User: The target is a bacterial shikimate kinase: MAELIFLIGYRAVGKTTIGRQLAAQLGYDFVDSDIMICENKGQTVAEIVAAEGWAGFRAAEAAVLASLVQRRRCVVATGGGAILHQALWKELKQTGVVVWLRAEQDVICSRIMGDEATAGQRPSLTGGGICSEVVTVLAEREPLYQKLADLTVDSGCMTPQQAMMQIVDFVSQDG

The starting nanobody, numbered sequentially along its chain: DVQLQASGGGSVQAGGSLRLSCVASQNLFLFEGVGWYRQVPGSQRERVALILGDLIIYAGSVEGRFTISRDNAKNSIYLQMNNLKPEDSAVYYCRAEGFELYWGQGTQVTVSS

Modelled complex:
């Protein structure tokens, strides 16, 4: 029975929403690693990068993920770039189950554009540039997600509850 | 705002070399990813070379011939292109990835047989 679960994936795939529901369903704690980084630093991600660069942010991220290796009964939502820590994930996979939440690029684009339109972006603007960016970055990241995943869940074609239940079914087998 | 200015393109005979440079208006430590893409008219931009954290990734068609590097002190990203082939002819764009993607204007590379 898996007692440590890592959620990996690109932005807008539902890591936080599904992660919170999964933790509630299992009676586990929920941790968002980006929130934990920011709380430890007393800074936003943007402030950390401005002060220390992406290398500084990635070092803080690695420290947080490493600190979670001893956790039990915990669901961890990770940032979209957490998979860049290739050596660290060899160790993390020995202690926890890694679940890749994926969605098709058009679904990701639609979710991002919907959020920006709701946030007061100009009504006539379309995300042609946003979609091109999603396609490019996702293509760069997907091989890394696929390499690490023990389970892949297509969260773009189901409800958060349905995605959560697939994970429950997976981690409950072989108990 | 981030501005990227690419240069170093030109015309060269097949088998020749060119070095592309891209100067960023801000310190490169503000970007996680930096890279070079190219585009032939009527096609989508394709990745040529990318530095992403500690990873360096090349398109299969350029591996062994092209080398990407960065110089944080000069806010510059370079693409050394050796043994150029006619199919390498394209507009080359530098790209930086921080919280958003930023693109340079492009520099034309033309390789004649």

Model: All structures and outcomes here are predictions, with no measured affinity behind them.

User: The first variant is Asp54Arg in the binder's CDR2, where the aspartate makes no steady contact with the target. How does it fare?

Model: It is favored by the calculation and becomes the incumbent, the design that later mutations build on. The arginine has no lasting contact either, so contacts don't explain the gain.

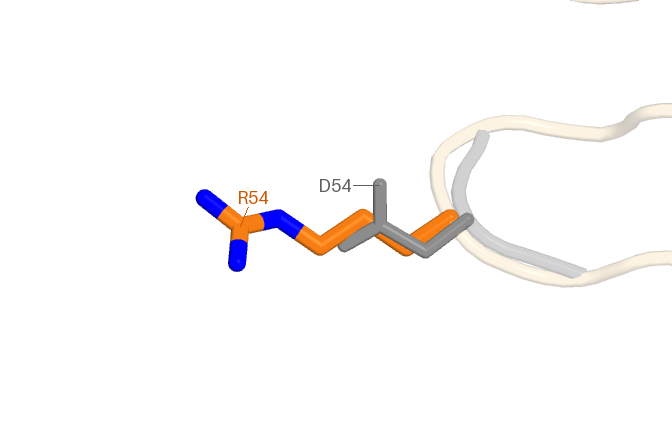
Asp54Arg, with no target residue near enough to draw; close-ups show old side chains gray, new ones orange and target residues blue. Dashes in these pictures mark polar contacts in a single prediction; the text follows the consensus of the predictions, so the two can differ.

User: Next come Phe29Ala and Phe31Ala in CDR1, with Phe99Tyr in CDR3. Phe29 rests on the target's Glu52 and Gly53 and shares a backbone hydrogen bond with its Trp54. Phe31 grazes that tryptophan, while Phe99 packs against it and Val45, Ala46 and Val49.

Model: The calculation strongly disfavors this variant, and no reliable complex is predicted. Removing two rings and making a third more polar may undermine the packing around Trp54, but no single mutation can be blamed from this result.

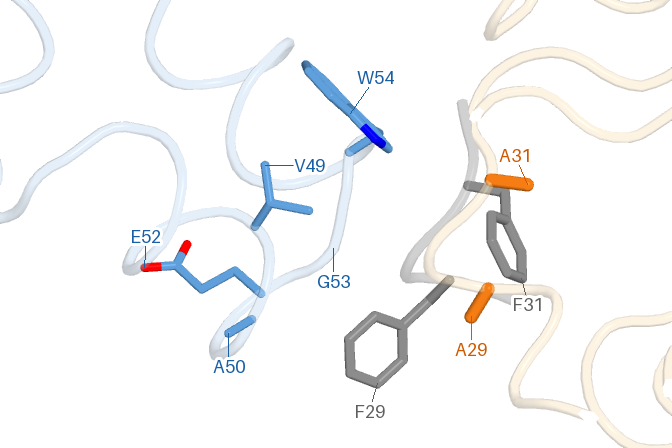
Phe29Ala and Phe31Ala beside target residues Val49, Glu52, Gly53 and Trp54.

User: What about Leu30Ile in CDR1? The leucine lies against the target's Val49, and its backbone hydrogen-bonds to Trp54.

Model: It is disfavored. The hydrogen bond survives but the Val49 contact goes, probably because isoleucine branches nearer the backbone and reaches out less well.

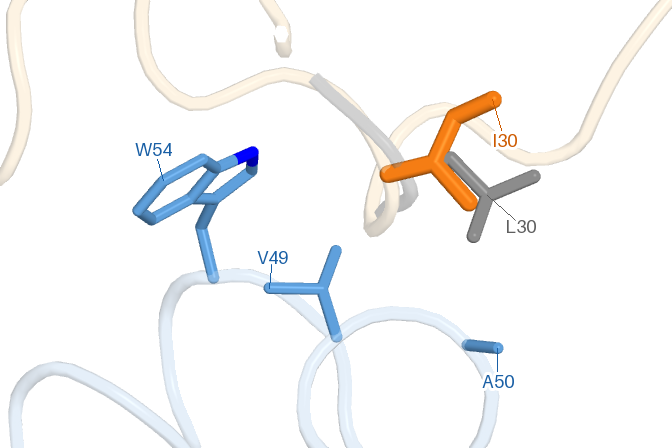
Leu30Ile near the target's Val49, Ala50 and Trp54.

User: And Glu32Ile with Leu101Val? In CDR1, Glu32 packs against the target's Trp54 and forms a salt bridge with Arg58. In CDR3, Leu101 sits on its Glu133, Thr136 and Val137.

Model: This pair is heavily disfavored, leaving no dependable binding mode. Isoleucine cannot form the salt bridge and valine is shorter than leucine, so either or both could be responsible.

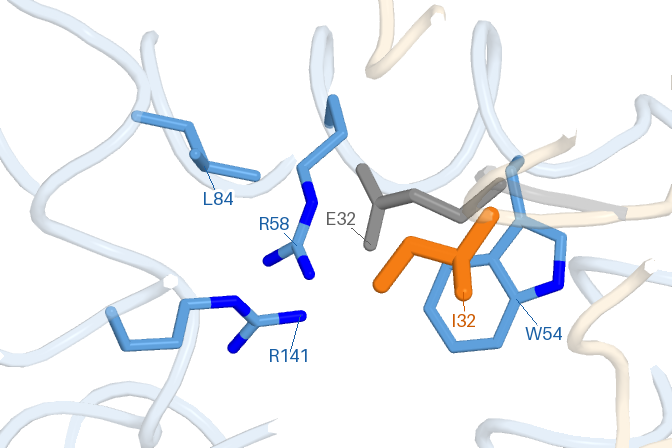
Glu32Ile laid onto the earlier pose, with target residues Trp54, Arg58, Leu84 and Arg141.

User: What does Phe99Tyr do alone, at the contact with the target's Val45, Ala46, Val49 and Trp54?

Model: The calculation disfavors it sharply, and the binder cannot be placed with confidence. One hydroxyl is enough, likely because this nonpolar patch offers it no hydrogen-bond partner. It could also account for the earlier triple variant's result.

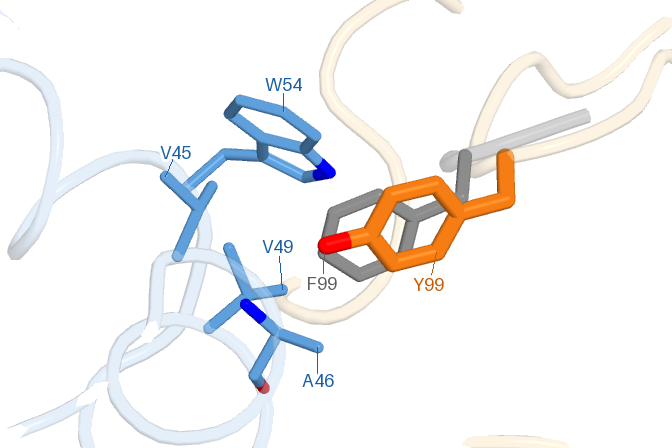
Phe99Tyr against the target's Val45, Ala46, Val49 and Trp54.

User: Now Phe29Arg with Gly53Ala. Phe29 touches the target's Glu52, Gly53 and Trp54, while the binder's own Gly53, in CDR2, has no stable contact.

Model: The variant is favored, and both mutations join the incumbent. Arg29 keeps the contact with the target's Gly53 and the backbone bond to Trp54, and adds a hydrogen bond to Ala50's backbone. The binder's Ala53 now meets the target's Leu84. Arginine suits exposed backbone carbonyls and a methyl suits leucine, so either may help.

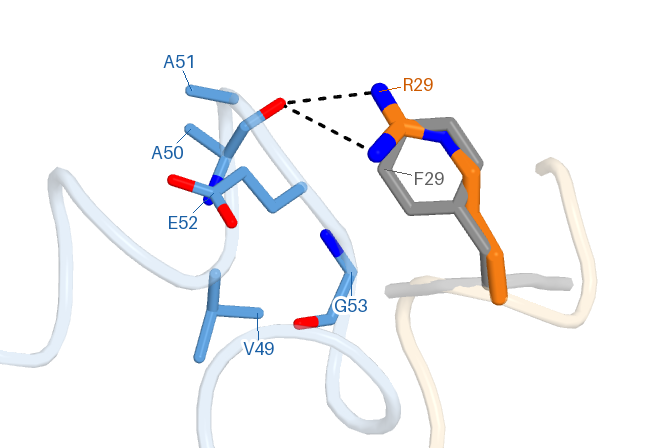
Phe29Arg beside the target's stretch from Val49 to Gly53.

User: How about Phe31Tyr with Phe99Trp? Phe31 only brushes the target's Trp54, whereas Phe99 packs on it and on Val45, Ala46 and Val49.

Model: They are disfavored. Both new rings keep those contacts, but Arg29 loses its packing on the target's Gly53. The larger indole may nudge the binder out of position, though the two mutations aren't separated.

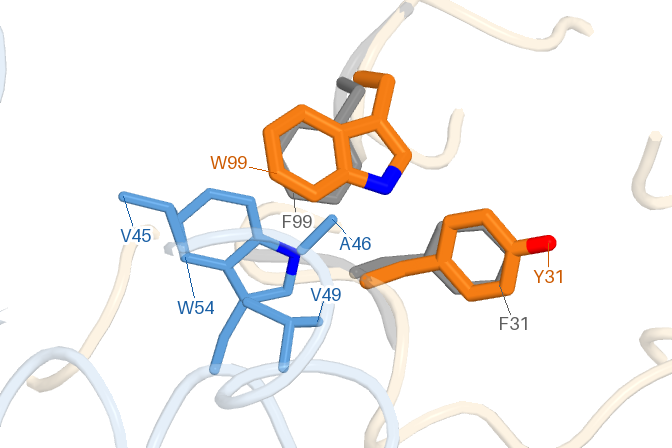
Phe99Trp and Phe31Tyr with target residues Val45, Ala46, Val49 and Trp54.

User: Leu101Ser replaces the leucine lying on the target's Glu133, Thr136 and Val137. What happens?

Model: It is disfavored by a wide margin, and no trustworthy pose emerges. Small, polar serine presumably cannot cover the helix surface that leucine buries.

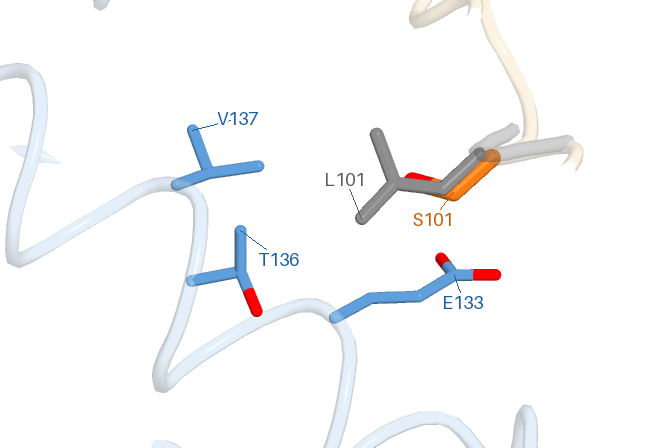
Leu101Ser laid onto the earlier pose, by the target's Glu133, Thr136 and Val137.

User: Next are Leu55Ile and Ile57Met in CDR2, plus Glu100Gly in CDR3. Leu55 contacts the target's Gln86 and Leu144, Ile57 touches nothing consistently, and Glu100 skims its Glu133.

Model: The calculation favors the set, and all three are carried forward. Ile55 adds Leu84 to its target partners, Met57 just reaches Glu140, and Gly100 still skims Glu133. Wider nonpolar packing and one less acid near a target acid are plausible reasons, but neither is tested alone.

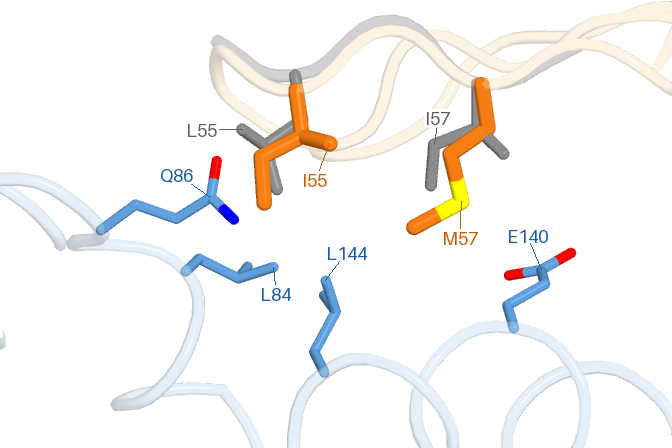
Leu55Ile and Ile57Met near the target's Leu84, Gln86, Glu140 and Leu144.

User: What of Ile55Leu, Glu97Trp and Phe99Tyr together? Ile55 packs on the target's Leu84, Gln86 and Leu144. Glu97, in CDR3, pairs with its Arg141 but lies near its like-charged Glu140. Phe99 occupies the patch by Trp54.

Model: This combination is strongly disfavored, with no convincing complex modelled. Tyr99 does that on its own, so the variant says little about the other two mutations, even though tryptophan cannot keep the salt bridge.

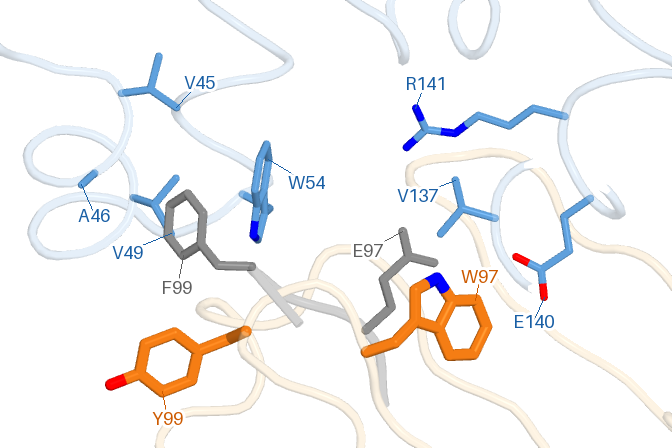
Glu97Trp and Phe99Tyr with target residues including Val49, Trp54, Glu140 and Arg141.

User: And Gly98Tyr in CDR3, where the glycine lightly touches the target's Trp54?

Model: It is favored and enters the incumbent. Tyr98 has no persistent target contact, and Phe99 loses the target's Val45, so the contacts offer no explanation. Replacing glycine might stiffen the loop.

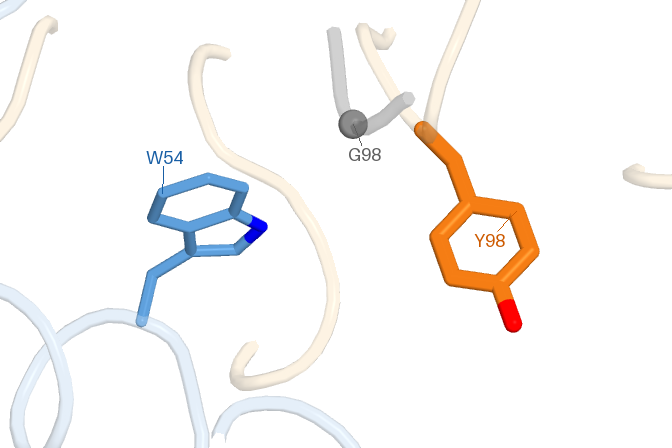
Gly98Tyr near the target's Trp54.

User: Then Arg29Ala, Leu52Phe and Ala53Gly. Arg29 now hydrogen-bonds to the backbone of the target's Ala51, Glu52 and Trp54, and packs on its Glu52 and Gly53. In CDR2, Leu52 and Ala53 both touch its Leu84.

Model: The calculation disfavors this one heavily. Ala29 has only backbone bonds, to the target's Trp54 and Ala55. The binder's Gly53 loses Leu84, and Leu30 loses both Val49 and Trp54. Phe52 adds Arg141 and Leu144, and Tyr98 reaches Val49, but these gains seem not to repay a loosened CDR1. The blame can't be assigned to one mutation.

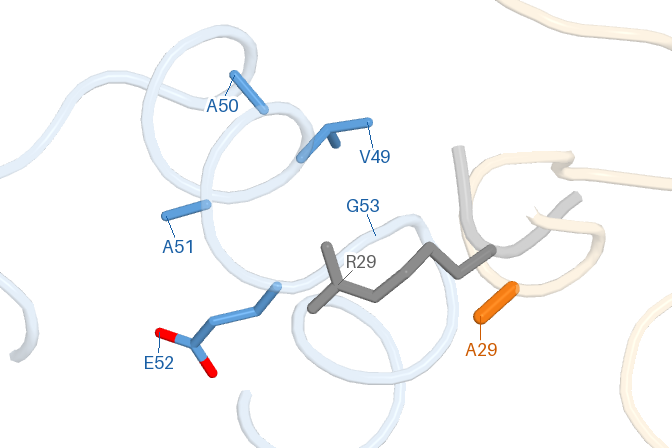
Arg29Ala beside the target's stretch from Val49 to Gly53.

User: Gly33Ser changes a CDR1 residue with no regular target contact. What is the result?

Model: The serine is favored by the calculation and is kept. It makes no steady contact itself, but Leu52 now packs on the target's Arg141, so the effect may come indirectly from how the loops sit.

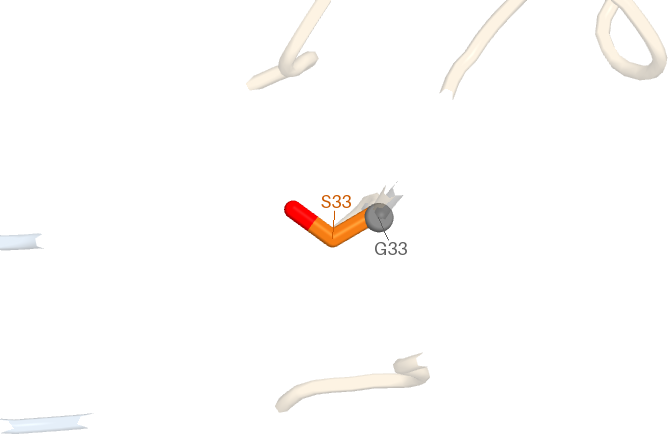
Gly33Ser, with no target residue close enough to show.

User: What about Glu32Met? The glutamate packs on the target's Trp54 and now forms salt bridges with both Arg58 and Arg141.

Model: That mutation is disfavored. Methionine keeps the Trp54 packing but loses both salt bridges. The charge appears to matter, which also fits the variant carrying isoleucine here.

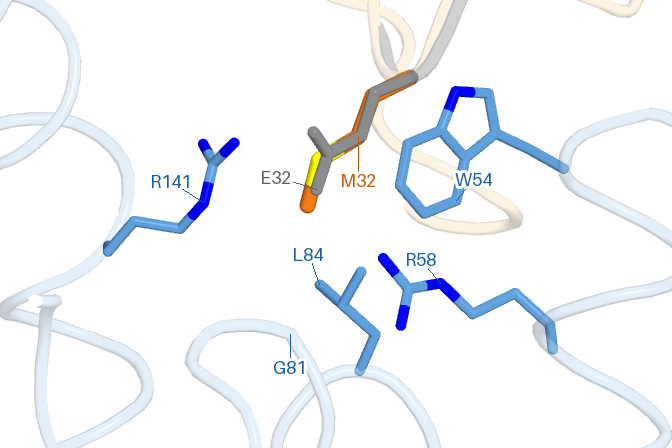
Glu32Met among the target's Trp54, Arg58, Leu84 and Arg141.

User: And Leu101Ile? The leucine packs on the target's Glu133, Thr136 and Val137, with a backbone hydrogen bond to Glu133.

Model: The calculation disfavors it. Ile101 still touches Glu133 and Val137 but loses Thr136 and the hydrogen bond. Together with the serine and valine variants, this suggests that shape counts here as well as nonpolar character.

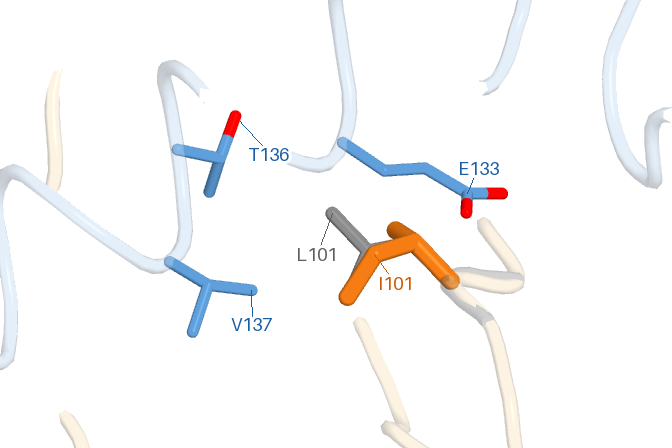
Leu101Ile against the target's Glu133, Thr136 and Val137.

User: Which design is best overall, and what does this target want?

Model: The best is the incumbent after Gly33Ser, which also carries Phe29Arg, Gly53Ala, Asp54Arg, Leu55Ile, Ile57Met, Gly98Tyr and Glu100Gly. It is strongly favored over the start, with a confidently predicted interface: DVQLQASGGGSVQAGGSLRLSCVASQNLRLFESVGWYRQVPGSQRERVALILARIIMYAGSVEGRFTISRDNAKNSIYLQMNNLKPEDSAVYYCRAEYFGLYWGQGTQVTVSS

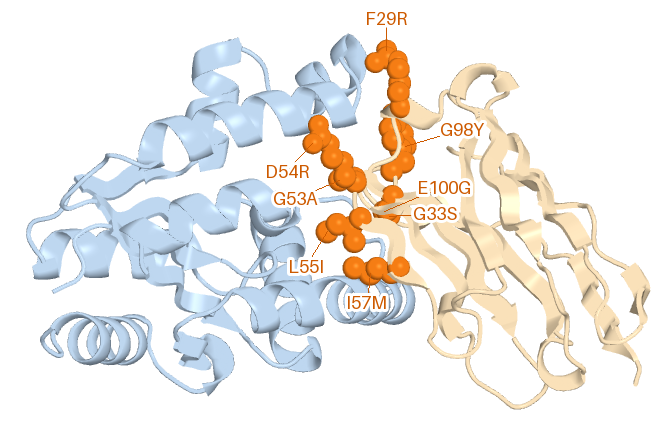
The final complex, target pale blue and binder pale orange, with side chains that differ from the start as orange spheres.

Around the target's Trp54, the predictions favor phenylalanine at binder position 99, leucine at 30 to reach Val49, and glutamate at 32 to pair with Arg58 and Arg141. Arginine at 29 bonds to the nearby target backbone, though its benefit is never isolated.

On the helix from the target's Glu133 to Leu144, they favor leucine at binder position 101. The binder's Tyr37 and Arg95 engage Glu140, Leu50 packs against it, and Glu97 pairs with Arg141, although none of these is varied alone. Nonpolar Leu52, Ala53, Ile55 and Met57 cover the target's Leu84 and Leu144. Serine at 33 and tyrosine at 98 are preferred to glycine, and arginine at 54 to aspartate, all without steady contacts of their own.

The predictions argue most strongly against tyrosine at 99 and serine at 101, and also against removing the charge at 32 or trading leucine for isoleucine at 30 or 101.